Changing a minibinder against a bacterial aspartyl protease

The starting design is a 74-residue minibinder that lays its first strand alongside a strand of its target, an aspartyl protease from Gammaproteobacteria. The target sequence may cover just one domain.

Target: MIKGYFNLRGELFFDIELKATDSSIVIVNALLDTGFTDWLAMNIQDIDSLGWSCIKTQEKQTAGGIIEFNHYAGTVFFDNQEMTIPVIGGGEFTHVLMGLQWLNNRRLVVDRKMDLLTLT

Starting design: RRDPAYLLRRGDRYFLDIDVDENGEERIVELPLSEEAARRLRRAALDVWFDLEADGREFRVKRLRNGKYIIEIA

Predicted structure:
């Protein structure tokens, strides 16, 4: 059972660990965004600091027009598991975003009455 | 003055790495953390200053939305 937490605005956060290419493990707070259909999105400068390599560039249509996103292979630790996942990098991200792929084969519980946020 | 910092893990031990710019050279000051200090950093509210004692030092810390911290050393 993984416990998350709410911020003052009621947004959903989980801690994840990012493995830099120099083997340092950086602990970050990630915002769970159920409107995001991928694994992880981060600011490109933070990805650059981790040393992860860009594997392709893709365009996406947004309300503000067409923007480009870089794709990276990132190594993370979550729920005592090391995994390599696709990571989207862009200049507009102000958070580390966790998307819907983290919910595969898991149960998300969001209980504001009991102040409980879990993934099992 | 304010320095960026990162919460790192090596095995079961936690560290706070502070990027300090001294005499035009960048240095990393790495402070070992007690389990309590690491827990306080991991559970801190975003964008709120708090006091932290680590490695015999007292400083002010603010947790940022980008997974980083800002340290203010007296």
């Amino acid at each position: 059972m993984i416990k998350g937490y709410f911020n003052l605005r009621g947004e959903l956060f989980f801690d994840i660990e990012l493995k830099a290419t120099d083997s340092s493990i950086v602990i970050v707070n990630a915002l769970l965004d159920t409107g995001f259909t991928d694994w992880l999105a981060m600011n490109i400068q933070d990805i650059d600091s981790l040393g992860w390599s860009c594997i392709k560039t893709q365009e996406k249509q947004t309300a503000g027009g067409i923007i480009e996103f870089n794709h990276y292979a990132g190594t993370v630790f979550f729920d005592n598991q090391e995994m390599t996942i696709p990571v989207i990098g862009g200049g507009e991200f102000t958070h580390v975003l966790m998307g819907l792929q983290w919910l595969n084969n898991r149960r998300l519980v969001v209980d504001r009455k009991m102040d409980l946020l879990t993934l099992t | 003055r304010r320095d960026p910092a990162y919460l790192l893990r090596r095995g079961d031990r936690y560290f706070l790495d502070i990027d300090v710019d001294e005499n035009g050279e960048e240095r990393i000051v790495e402070l070992p953390l007690s389990e309590e200090a690491a827990r306080r950093l991991r559970r801190a509210a975003l964008d709120v200053w708090f006091d932290l004692e680590a490695d015999g030092r007292e400083f002010r810390v603010k947790r940022l939305r980008n997974g980083k911290y800002i340290i203010e050393i007296a």

Binder L7 and R9 form backbone hydrogen bonds with target I27 and I25, while binder L8 and Y14 rest on target V26 and I27. Binder loop residues L46 and R65 reach target F13 and H95. Salt bridges include binder R9 with target E17, binder R42 and R63 with target D15, and binder K68 with target D46.

However believable they seem, the structures and binding effects here are all computed, not measured. Each round changes the best design so far, the incumbent, and is judged against it.

Q: Binder R65 forms a salt bridge with target E11, touches and hydrogen-bonds to target H95, and lies near target R9. What does R65T do?

A: Predicted affinity is higher, and this variant becomes the incumbent. Threonine keeps a hydrogen bond to H95, rests against target F13 and bonds through its backbone to target N29. Binder Y6 also gains contacts with target V26, V28 and D46. Better packing and relief from the positive charge of target R9 may outweigh the lost salt bridge.

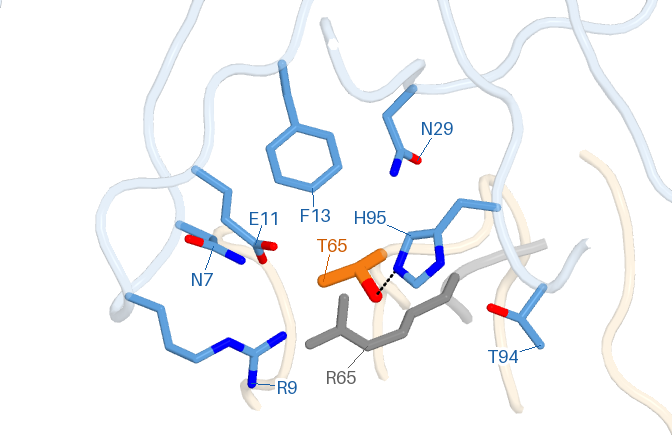
R65T near target R9, E11, F13, N29 and H95, with the old side chain gray, the new one orange and target residues blue. Throughout, dashed lines are the polar contacts of just the one model drawn; the text counts only contacts that most of the models share.

Q: Binder L8, in the first strand, lies against target V26. How does L8I fare?

A: The change is predicted to improve binding greatly and is carried forward. Isoleucine still touches V26. Elsewhere, the backbone of binder G67 gains a hydrogen bond to target N29, and Y6 loses its recent contacts. Isoleucine branches close to the backbone and favors strands, so it may steady the paired edge, though the contacts alone do not explain so large a gain.

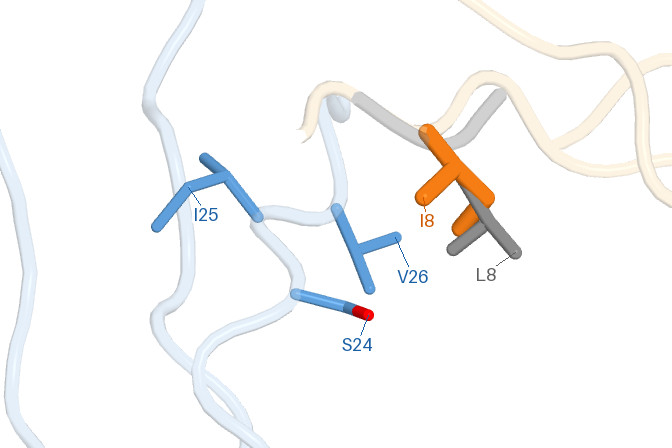
L8I beside target S24, I25 and V26.

Q: In the incumbent, binder loop residue L46 nestles against target Y5, N7 and F13. What follows from L46F?

A: The predicted effect is strongly negative, so leucine stays. Phenylalanine touches target N7, F13 and N29 but leaves Y5. Binder R42 gains a salt bridge to target D15, while the hydrogen bonds from binder R63 to Y5 and G67 to N29 disappear. The larger ring probably displaces its neighbors.

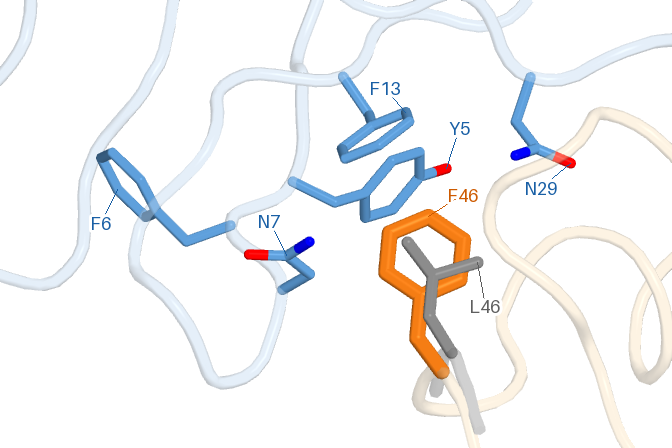
L46F among target Y5, N7, F13 and N29.

Q: Binder R63, in the fifth strand, hydrogen-bonds to target Y5 and pairs with target D15. What happens with R63L?

A: Predicted affinity is much lower, and the change is dropped. No reliable placement of the binder emerges. Leucine offers neither a charge nor a side-chain hydrogen bond, which likely accounts for the loss.

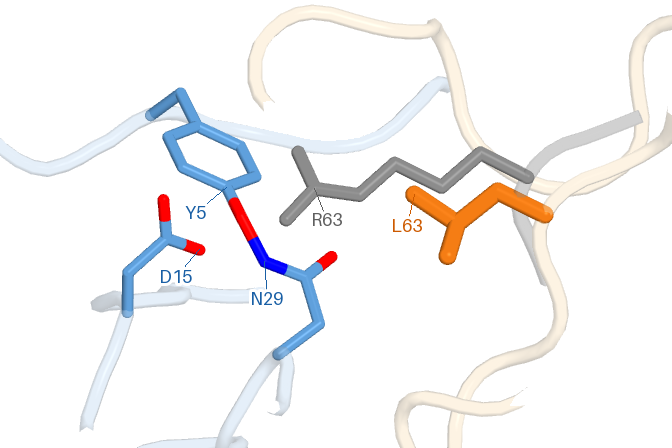
R63L with target Y5, D15 and N29.

Q: Binder R42, in the first helix, now only grazes target D15. Does R42L make a difference?

A: Predicted affinity is about the same, and the incumbent stands. Leucine meets target I27, while binder T65 loses its backbone bond to target N29. The two effects may offset each other.

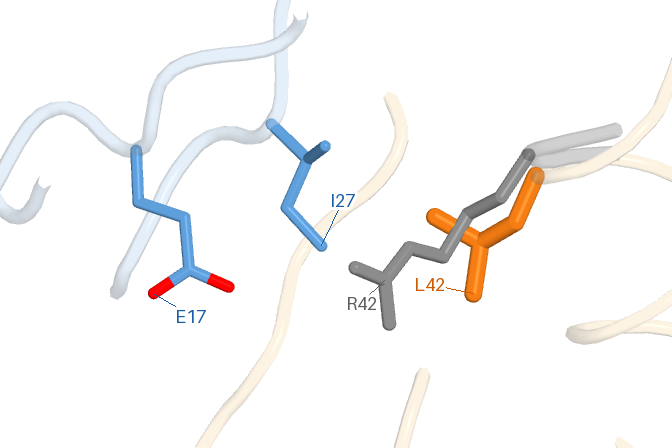
R42L near target E17 and I27.

Q: R63M puts a long, flexible side chain where the binder's arginine engages target Y5 and D15. What is the result?

A: It is expected to hurt binding badly, so R63 remains. How this variant would sit is uncertain. Methionine has much of arginine's reach, but reach without the charged tip appears insufficient.

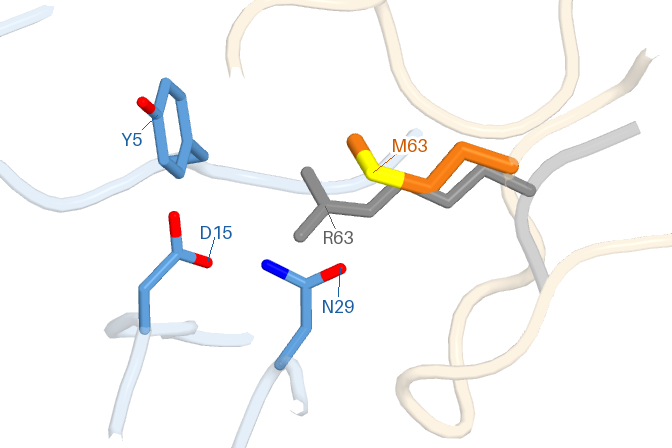
R63M alongside target Y5, D15 and N29.

Q: Binder G67, in the sixth strand, makes a backbone hydrogen bond to target N29. What does G67M bring?

A: This change is predicted to impair binding severely and is set aside. The modelled complex has no dependable arrangement. Glycine fits tight spaces and takes backbone shapes that other residues resist, and either property could matter here.

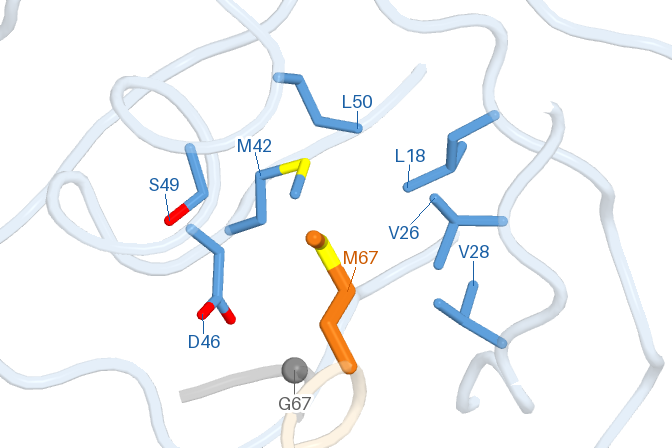
G67M with the old binder overlaid on the new pose, near target V26, V28, M42 and D46.

Q: Binder L7 touches target I27 and pairs with its backbone, while binder L64, in the fifth strand, bonds through its backbone to target N29. How do L7D and L64Y fare together?

A: Predicted affinity is far lower, and neither is kept. The binder cannot be placed with confidence. Aspartate is a poor strand former and a poor partner for hydrophobic I27, but the bulkier tyrosine could also be responsible.

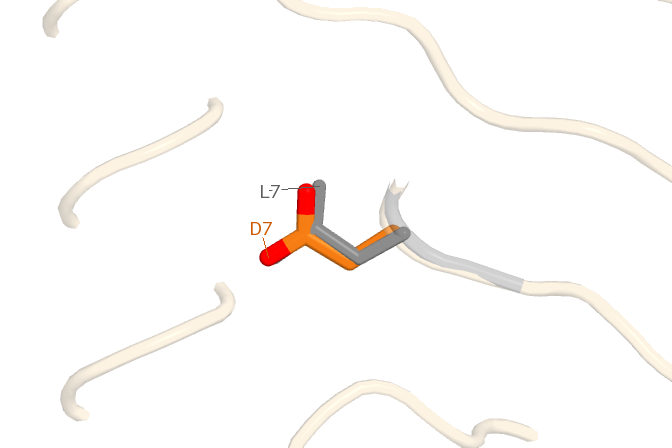
L7D with the old binder overlaid on the new pose and no target residue near enough to draw.

Q: Binder L46 contacts target Y5, N7 and F13, and binder T65 contacts target F13, N29 and H95. What comes of L46G with T65K?

A: The pair has a large negative predicted effect, leaving the incumbent in place. No trustworthy binding geometry results. Glycine removes a packing side chain, and lysine may restore repulsion from target R9, but this round cannot separate the two.

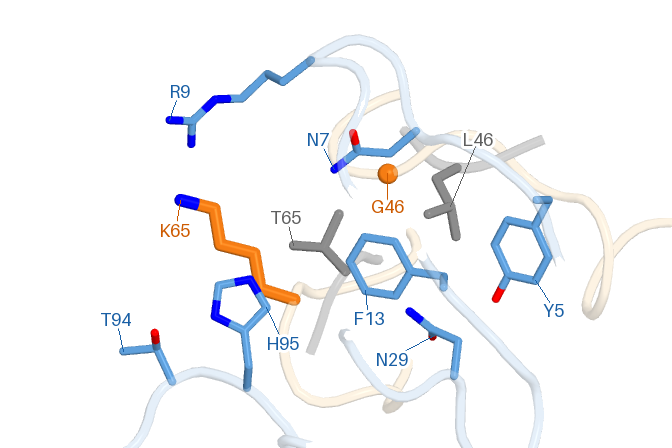
L46G and T65K amid target Y5, N7, R9, F13, N29 and H95.

Q: R63I places a strand-favoring residue at the binder position facing target Y5 and D15. Which way does the prediction go?

A: Predicted affinity is sharply lower, and the change is discarded. The binder's position is left unresolved. Any benefit to the strand seems too small to replace arginine's polar contacts.

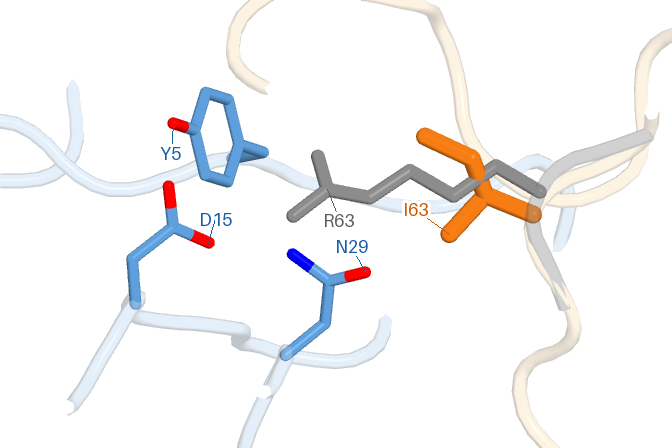
R63I next to target Y5, D15 and N29.

Q: R63N swaps the same binder arginine, partner to target Y5 and D15, for a neutral polar residue. How does it do?

A: It is predicted to impair binding heavily, so arginine is retained. There is no convincing docked arrangement. Asparagine can hydrogen-bond but is short and uncharged. Together with leucine, methionine and isoleucine, it suggests that this site needs reach and positive charge.

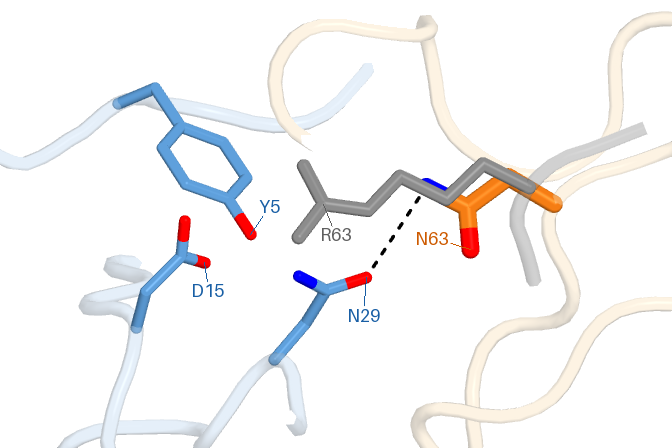
R63N close to target Y5, D15 and N29.

Q: Binder R60, in the fifth strand, and A74, at the chain's end, make no lasting target contact. What do R60L and A74K do?

A: The predicted effect is roughly neutral, and the pair is not adopted. Neither new residue engages the target steadily, which probably explains the indifference.

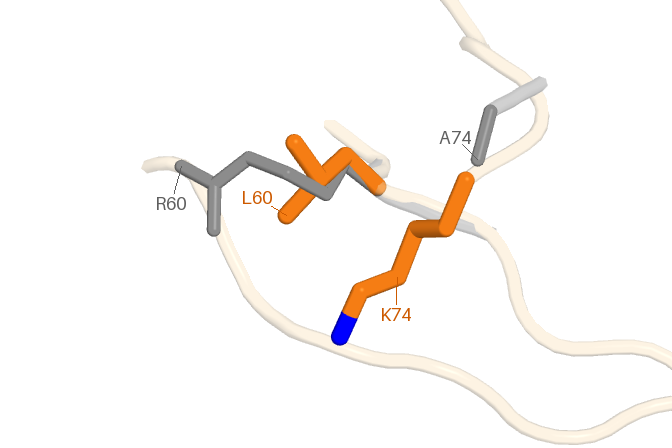
R60L and A74K, with no target residue close enough to show.

Q: Binder T65 leans on target F13 and hydrogen-bonds to target N29 and H95. What about T65I?

A: The change is expected to hurt binding greatly, and threonine stays. The complex is too uncertain to assign contacts. Isoleucine keeps the branching but adds bulk and lacks the hydroxyl, suggesting that small size, hydrogen bonding or both matter here.

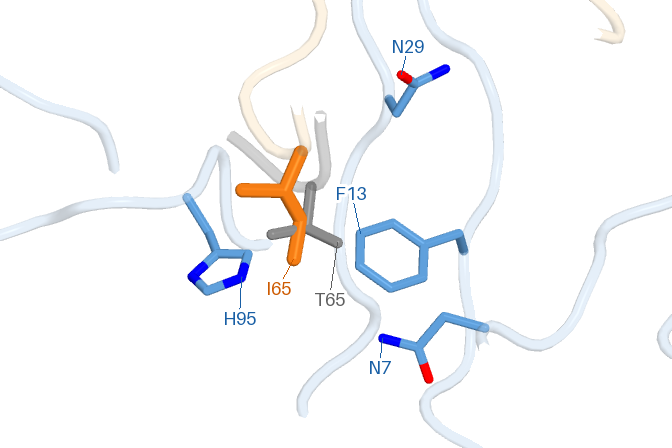
T65I beside target N7, F13, N29 and H95.

Q: Binder L46 and T65 share target F13, with L46 also meeting target Y5 and N7, and T65 target N29 and H95. How does L46F with T65S turn out?

A: Predicted affinity is much lower, so both are dropped. The binder finds no well-defined seat. L46F alone is already predicted to be very damaging, so this says little about serine.

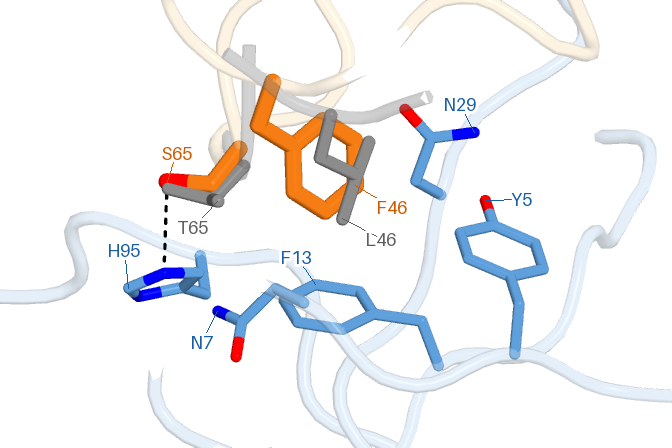
L46F and T65S with target Y5, N7, F13, N29 and H95.

Q: Binder Y6, in the first strand, and I73, in the sixth, have no consistent target contact in the incumbent. What is the effect of Y6L with I73E?

A: The pair is expected to help binding, and the variant becomes the incumbent. L6 settles against target V26, E73 makes no persistent contact, and binder G67 loses its bond to target N29. Extra hydrophobic cover on V26 is a plausible reason, but neither change is tested alone.

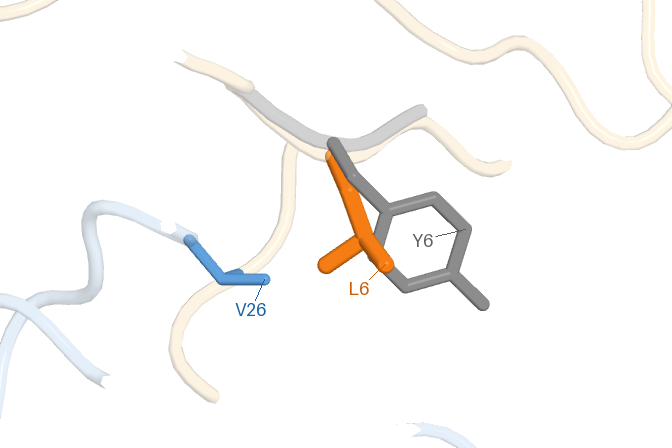
Y6L beside target V26.

Q: Binder R9 forms a salt bridge with target E17, and both touches target I25 and pairs with its backbone. What does R9Y do?

A: The predicted effect is strongly negative, and the incumbent holds. Tyrosine preserves the I25 contacts but loses the salt bridge, and binder R10 no longer rests against target S24. Since strand pairing survives, the missing charge is the likeliest cause.

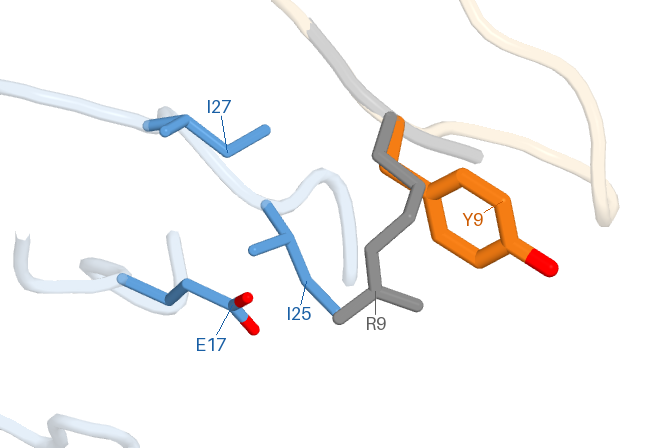
R9Y near target E17, I25 and I27.

The best design overall carries Y6L, L8I, R65T and I73E. Its predicted affinity is far higher than that of the start, and its interface is modelled with confidence.

Final design: RRDPALLIRRGDRYFLDIDVDENGEERIVELPLSEEAARRLRRAALDVWFDLEADGREFRVKRLTNGKYIIEEA

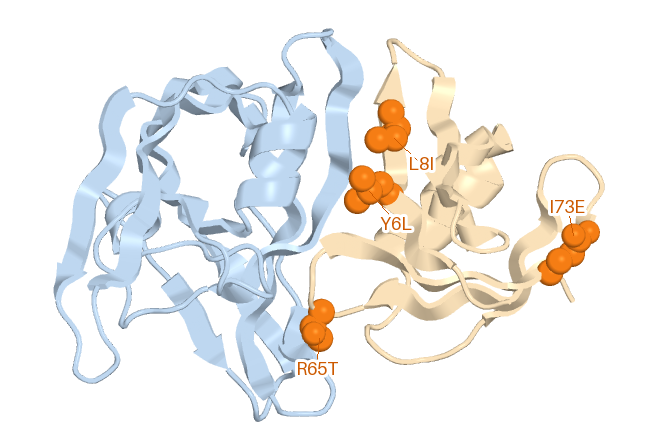
The whole final complex, with the target pale blue, the binder pale orange and side chains that differ from the start as orange spheres.

For this target, the predictions favor a binder strand paired with target I25 and I27 through binder positions 9 and 7, with hydrophobic side chains alongside. Binder L7 and Y14 cover target I27. Against target V26, isoleucine is much preferred to leucine at position 8, and leucine at position 6 may contribute.

Around that strand, they favor positive residues facing the target's acids: binder R9 at target E17, and binder R63 at target D15 and Y5. Binder K68 also pairs with target D46, though it is never varied. Around target F13, the preferred fit is leucine at binder 46 and a small, polar threonine at 65, with the backbone of 64 and 65 bonding to target N29 and glycine kept at 67.

The predictions argue against neutral replacements for binder R9 or R63, phenylalanine at 46, arginine or isoleucine at 65, and methionine at 67. Aspartate at 7, tyrosine at 64, glycine at 46 and lysine at 65 also warrant caution, though the evidence against them comes only from paired changes.